The target is a PH domain-containing protein from Bacillus, possibly a single domain of it.

Target sequence: MKAAESIETFKKWIAEIEESNERLQKKFEAVQKDFLQKNSRKEMLELIANEYAAEERDGFKAHFYYDNLAEEANELEKKYNQELRNYYKKSQYNNYLMNKLKEIIKIY

Starting nanobody, numbered sequentially along the chain: QVQLVESGGGLVQPGGRLRLSCAASGFTGPIVFMQWYRQSPGTERELVAAIPINGDFTDYGDSVKGRFTISRDNAKTTVYLEMNSLKPEDTATYYCSAWASARQYWGRGTQVTVSS

Co-folded model of the target and the binder:
């Protein structure tokens, strides 16, 4: 009878999937941090600029390189959304696989 | 302590509408996305809808596309499931779920029954 060996094999696979989820989260968090920092600065400059009279807003934005910041934030937003979709798909698949392995262990 | 609390379930006639709510609290790390699942006796739990807390997509199970809408409040602590054109096949326990800190969290579920 090899049920105990099979259970230990399934437990090892679950642990590997959990490690994969942790690596996925670290990768996603790095991209998320970059985007949120740049977008938060962009939004703050926009709020401050709106306190100025219209004829002074362009000068304020130019002084703080708002167009460059906004362009960078938009590119990071695209990267963030791509990585979020990837994180979602892979975490859902990993969760499905872990749940199937846990059900198999219960049968034993 | 992490909590996901569903509300809004009940008994409704075919063709009717319901709105489910799920309030999240007690999370120490950021939630990445929240989901609705459902399960009927004798079936596997299935994805109904998903929405990220920040981001530009939603996901729906094929059987509910066009009838159900997932949304979130501005504070990003509550998600909703707007259920229209309900069918007897939608009868199930509906579970809220959240992904945070590389883990999936579950609510207790709320019953939706579609019957004449």
């Amino acid at each position: 009878m090899k049920a105990a060996e099979s259970i230990e094999t399934f437990k090892k696979w679950i642990a590997e999937i959990e490690e994969s989820n942790e690596r996925l989260q670290k990768k996603f968090e790095a991209v998320q941090k970059d985007f949120l920092q740049k977008n938060s600065r962009k939004e703050m400059l926009e709020l401050i600029a709106n306190e100025y009279a219209a004829e002074e807003r362009d000068g304020f934005k130019a002084h703080f390189y708002y167009d460059n910041l906004a362009e960078e934030a938009n590119e990071l937003e695209k990267k963030y959304n791509q990585e979020l979709r990837n994180y979602y798909k892979k975490s859902q698949y990993n969760n499905y696989l872990m749940n199937k392995l846990k059900e198999i262990i219960k049968i034993y | 302590q992490v909590q996901l609390v569903e509300s809004g379930g009940g008994l409704v006639q075919p063709g009717g509408r319901l709105r489910l709510s799920c309030a999240a609290s007690g999370f120490t790390g950021p939630i990445v996305f929240m989901q609705w699942y459902r399960q009927s006796p004798g079936t596997e739990r299935e994805l109904v809808a998903a929405i990220p807390i920040n981001g530009d997509f939603t996901d729906y199970g094929d059987s509910v596309k066009g009838r159900f809408t997932i949304s979130r409040d501005n504070a990003k602590t509550t998600v909703y499931l707007e259920m229209n054109s309900l069918k007897p096949e939608d009868t199930a326990t509906y579970y809220c779920s959240a992904w945070a800190s590389a883990r999936q969290y579950w609510g207790r579920g709320t019953q939706v029954t579609v019957s004449s």

Everything said here about structures and binding comes from computational prediction, not from measurement.

The first mutant is A50W, in the binder's CDR2, where the alanine rests against Y88 of the target. Grafting it onto the starting design, our initial reference, greatly loosens the predicted grip. The mutant cannot be placed on the target with any confidence, so there are no new contacts to inspect. Presumably a methyl group already fills the space beside the tyrosine, and an indole has nowhere to go.

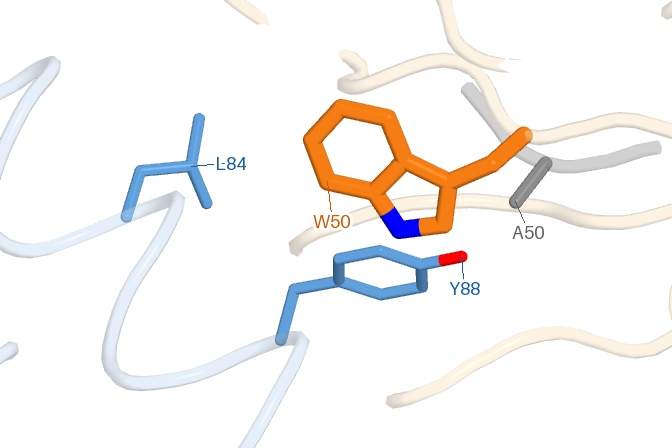
A50W beside target L84 and Y88, with the old side chain in gray, the new one in orange and the target's residues in blue. Each close-up shows one of several predicted models, with close polar atoms joined by dashes; the discussion ignores those that don't recur across predictions.

F57L changes a CDR2 phenylalanine that lies across target L84, R85 and Y88. Against the reference, predicted binding is much weaker. No reliable binding mode emerges. Leucine keeps the hydrophobic character but gives up the broad, flat ring, which is probably what lets one side chain cover these residues along the target helix.

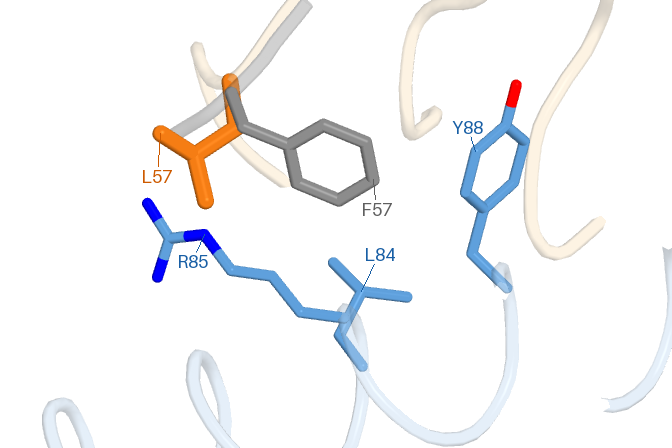
F57L laid onto the earlier design's pose, with target L84, R85 and Y88.

G55I adds a side chain in CDR2 where the glycine only grazes target Y80, N81 and L84. After this replacement, the binder is expected to suffer a large loss in affinity. Its position on the target becomes uncertain. Glycine can adopt backbone angles that other residues tolerate poorly, so isoleucine may distort the loop, or it may simply crowd the helix.

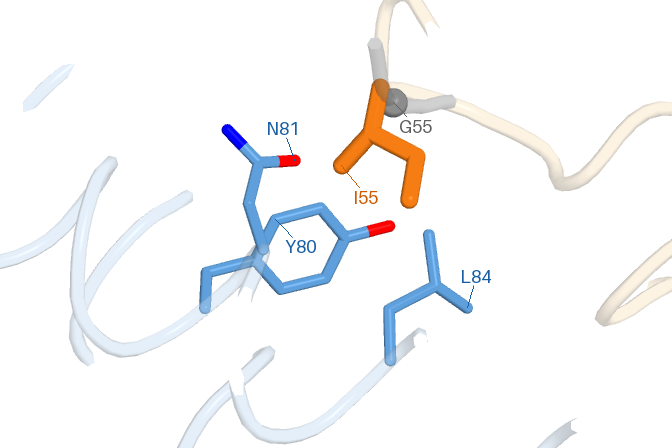
G55I laid onto the earlier design's pose, with target Y80, N81 and L84.

In CDR3, Q104Y replaces a glutamine that hydrogen-bonds to target N95. Predicted affinity is plainly compromised. The modelled complex is too uncertain to read, but a rigid phenol is unlikely to reproduce the way a flexible amide reaches that asparagine.

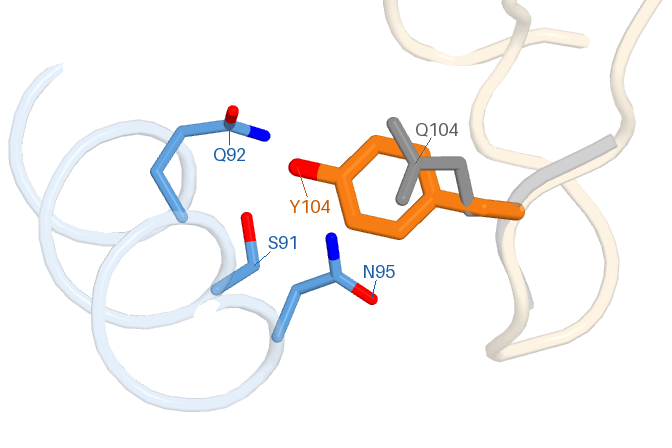
Q104Y laid onto the earlier design's pose, with target S91, Q92 and N95.

W99F trims a CDR3 tryptophan that sits against target S91 and N95. The mutant is predicted to be on par with the reference. Phenylalanine meets the same residues, suggesting that a single aromatic ring is enough here. With nothing gained, the tryptophan stays.

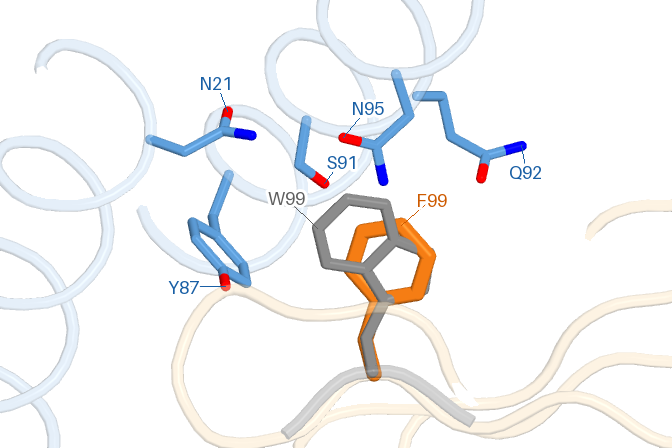
W99F with target N21, Y87, S91, Q92 and N95.

A102F enlarges a CDR3 alanine that nestles against target N21, E22 and Q25, its backbone hydrogen-bonded to Q25. In the model, the mutant binds about as well as the reference. The ring lies farther along the helix, against Q25, K26 and E29, while the contacts with N21 and E22 and the hydrogen bond disappear. This looks like an even trade, and the alanine is retained.

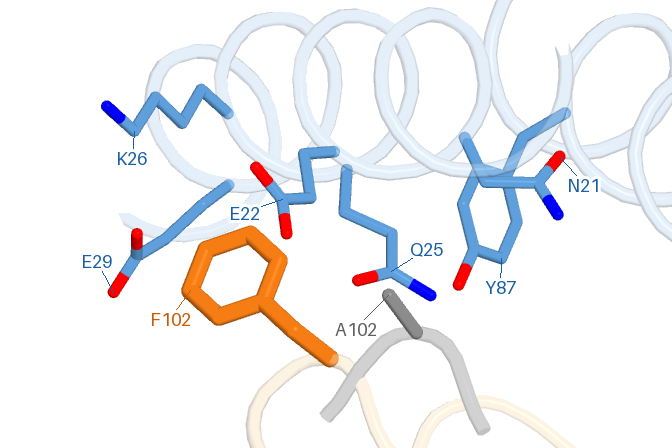
A102F with target N21, E22, Q25, K26, E29 and Y87.

F57V returns to the binder phenylalanine that covers target L84, R85 and Y88. Putting valine there greatly loosens the predicted hold on the target. As with leucine, no trustworthy complex is obtained. Both smaller aliphatic residues fare badly, which strengthens the inference that this site needs the reach and flat face of a ring.

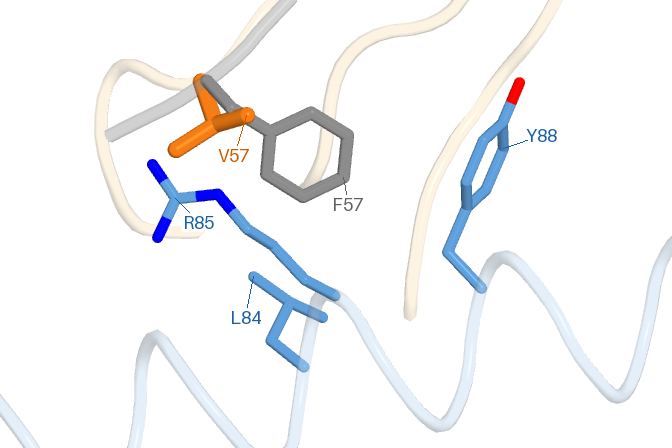
F57V laid onto the earlier design's pose, with target L84, R85 and Y88.

G55L tries leucine at the CDR2 glycine that skims target Y80, N81 and L84. Compared with the reference, the computed binding is far weaker. The binder again has no well-defined placement. Leucine lacks isoleucine's branch next to the backbone, so that branch alone cannot be the trouble; more likely the loop needs glycine's flexibility or its lack of bulk.

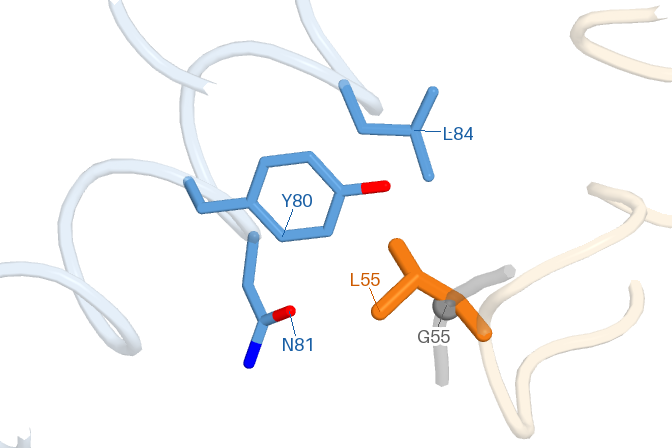
G55L with target Y80, N81 and L84.

A50L puts a medium-sized hydrophobic residue in place of the binder alanine next to target Y88. With it, the binder shows a large drop in predicted affinity. The model offers no dependable docking arrangement. Since leucine and tryptophan are both poorly tolerated, the space against Y88 appears to suit only a small side chain.

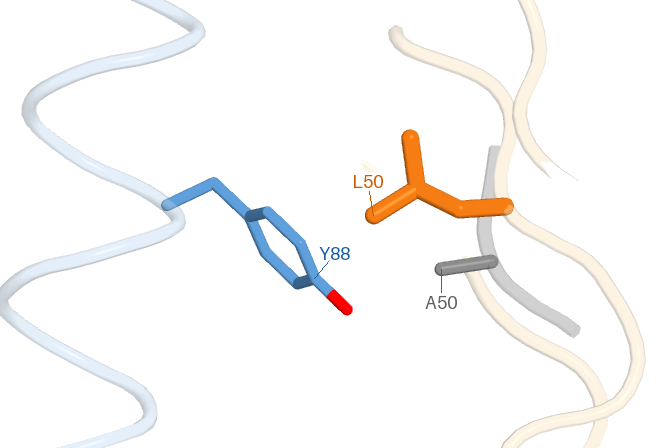
A50L with target Y88.

P52R replaces the CDR2 proline that touches target L84. Modelled affinity is severely compromised. There is no credible complex to examine, though the chemistry suggests reasons. Arginine removes a ring that both restrains the loop and offers a compact nonpolar surface to the leucine, and it may bring a positive charge near target R85.

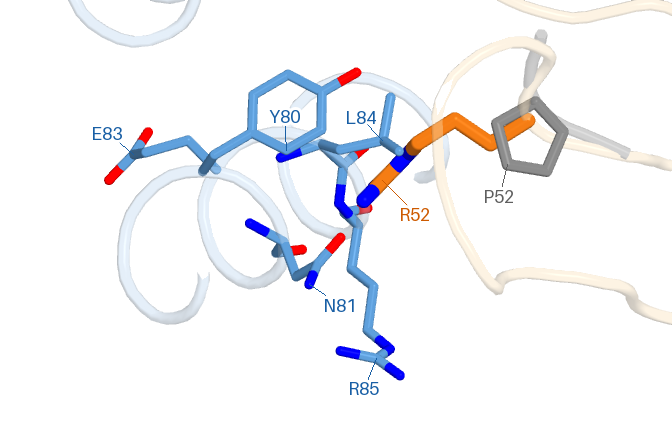
P52R laid onto the earlier design's pose, with target Y80, N81, E83, L84 and R85.

In CDR1, F33W enlarges a phenylalanine that contacts target Y87, Y88 and Q92. This mutant is predicted to be a better binder than the reference. The indole keeps both tyrosines and meets L84 and S91 in place of Q92, while the backbone of binder D56 gains a hydrogen bond to target N81. The larger ring probably fills this stretch of helix surface more completely. F33W is carried forward as the new reference.

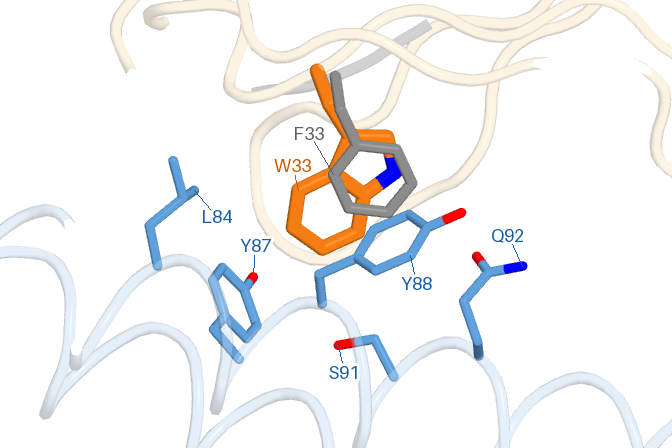
F33W with target L84, Y87, Y88, S91 and Q92.

Q104Y now goes onto the F33W background, where the binder's glutamine makes only glancing contact with target N95. The replacement is predicted to make it bind much worse. The tyrosine hydrogen-bonds to target Q92, and binder W33 loses its contact with target L84. The bulky ring may nudge the binder out of its preferred seating. Tyrosine has now cost something in both backgrounds, and a new hydrogen bond does not rescue it.

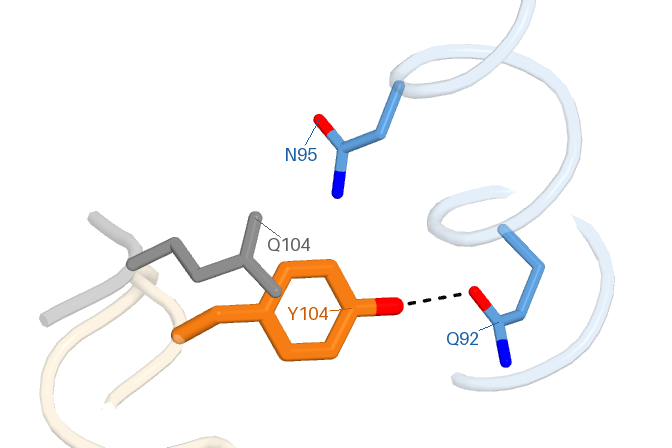
Q104Y with target Q92 and N95.

N54V alters a CDR2 asparagine that leans on target Y80 and hydrogen-bonds to it through the backbone. Adding it to the reference improves the predicted grip. Valine preserves both interactions, as a backbone hydrogen bond does not require the side-chain amide. A compact nonpolar group plausibly suits the tyrosine ring better, although the contacts alone do not explain the gain. Elsewhere, binder E44 is no longer close to the like charge of target E103. The reference becomes F33W+N54V.

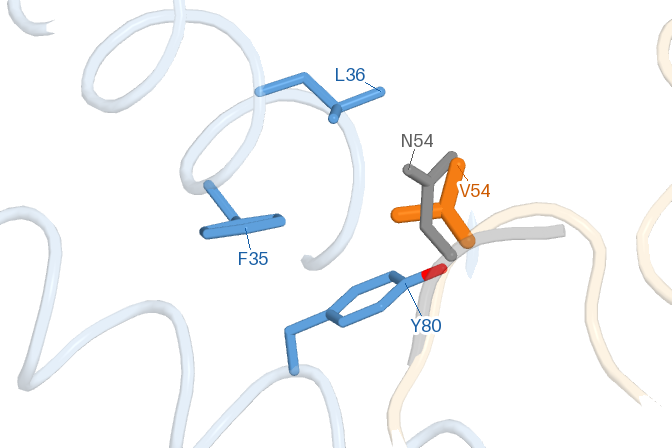
N54V with target F35, L36 and Y80.

S101Y changes a CDR3 serine that just brushes target E22 and Q25. Set against the reference, the mutant is plainly weaker in the prediction. The tyrosine makes only marginal contact with Q25, and binder W33 again draws away from target L84. The ring seems to add bulk without finding a surface to lie on. The serine stays.

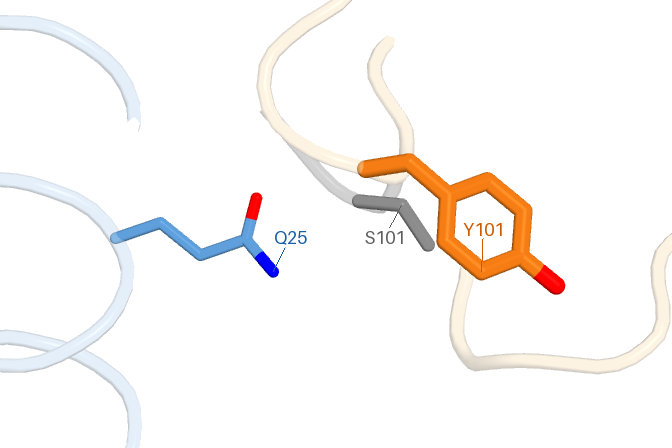
S101Y with target Q25.

V32F enlarges a CDR1 valine that, in the current reference, rests on target F28. After this replacement, the binder is expected to gain affinity. The ring keeps F28 and extends to target Q25, E29, Q32 and Y87, bridging two helices. Binder V54 also picks up target F35, while binder D56 loses its packing against target N81. The valine probably left room that an aromatic ring can fill, with aromatic partners on both helices. The reference is now V32F+F33W+N54V.

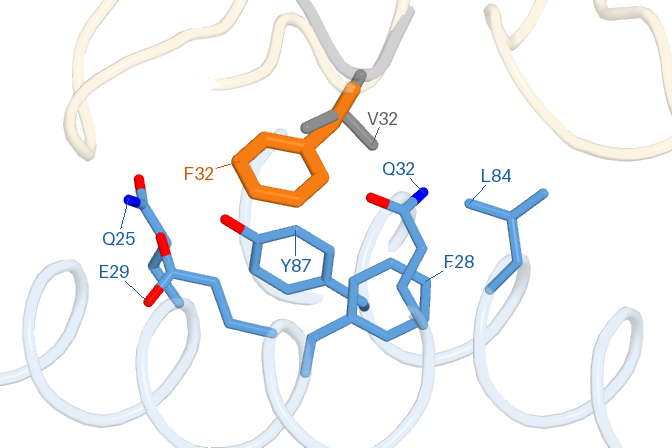
V32F with target Q25, F28, E29, Q32, L84 and Y87.

S101D puts a charge on the CDR3 position whose serine now forms a backbone hydrogen bond to target Q25. Predicted affinity is essentially unaltered. Aspartate keeps that bond, which makes no use of the side chain. Taken with the tyrosine result, this suggests that the position accepts a small polar residue more readily than a large ring. The reference is unchanged.

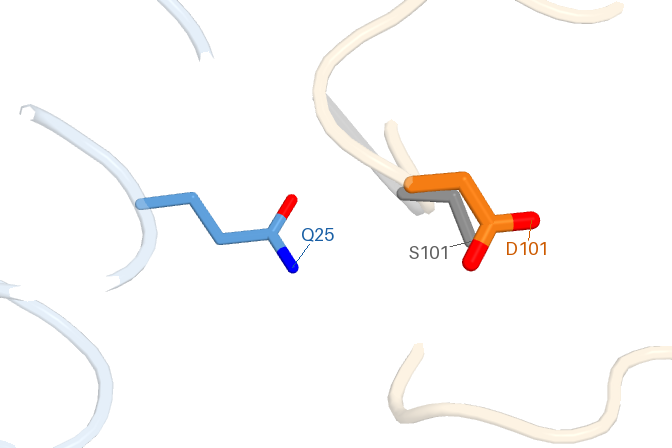
S101D with target Q25.

V54L lengthens the binder valine that sits against target F35 and Y80, its backbone hydrogen-bonded to Y80. The mutant is predicted to be a poorer binder than the reference. The nanobody adopts a different pose, with the leucine against target L97 and K100. I read this as a sign that the original site prefers valine's short, branched shape, and that hydrophobicity alone is not enough. The valine is kept.

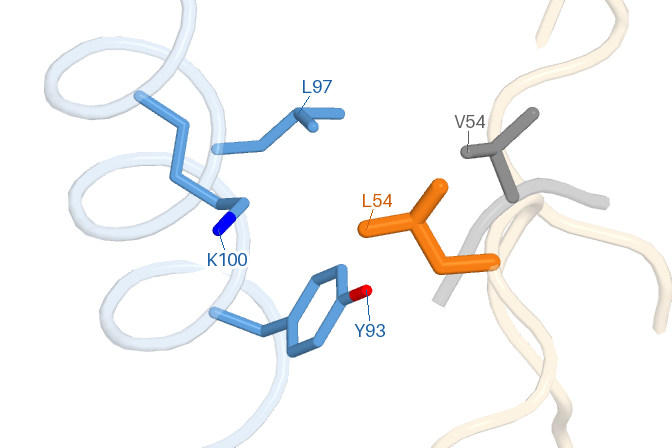
V54L with the old binder laid onto the new pose, showing target Y93, L97 and K100.

The best design overall is V32F+F33W+N54V. It is predicted to bind far better than the starting nanobody, and its interface is modelled with confidence.

Final sequence: QVQLVESGGGLVQPGGRLRLSCAASGFTGPIFWMQWYRQSPGTERELVAAIPIVGDFTDYGDSVKGRFTISRDNAKTTVYLEMNSLKPEDTATYYCSAWASARQYWGRGTQVTVSS

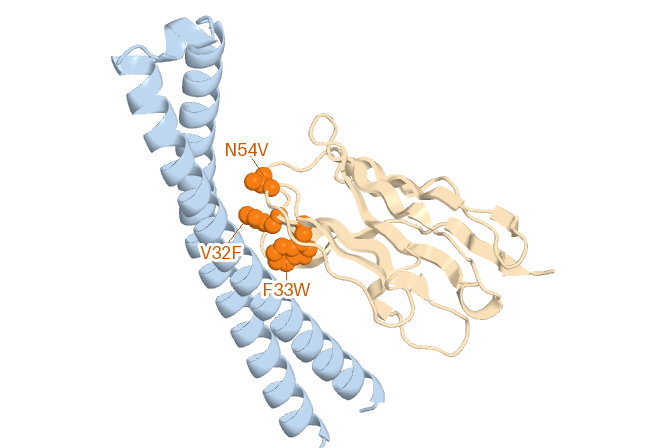
The whole final complex, with the target in pale blue, the binder in pale orange and the side chains that differ from the start as orange spheres.

What the predictions favor against this target is aromatic coverage of the helical surface around its F28, L84, Y87 and Y88. In the binder's CDR1, that means phenylalanine at 32, reaching from target F28 and its neighbors to Y87, and tryptophan at 33, against target Y87, Y88 and S91. In CDR2, position 57 needs to keep its ring over target L84, R85 and Y88. Around these rings, the preference is for compact residues: alanine at 50 beside target Y88, proline at 52 on target L84, valine at 54 against target F35 and Y80, and glycine at 55.

In CDR3, the models accept tryptophan or phenylalanine at 99, serine or aspartate at 101, and alanine or phenylalanine at 102, and they prefer glutamine at 104, hydrogen-bonded to target N95. The backbones of binder residues 54, 56, 101 and 102 supply further hydrogen bonds, to target Y80, N81 and Q25. Binder Q35 and D59 hydrogen-bond to target Q92 and Y88, and binder E44 forms a salt bridge with target K100, although it is again near target E103 in the final model. None of these last three binder residues is varied, so their importance is untested.

The predictions argue against bulk at binder positions 50 and 55, arginine at 52, leucine at 54, smaller aliphatic residues at 57, and tyrosine at 101 or 104. A larger side chain is expected to help where it finds more target surface to cover, as in CDR1, and to hurt where the fit appears already tight, as in CDR2.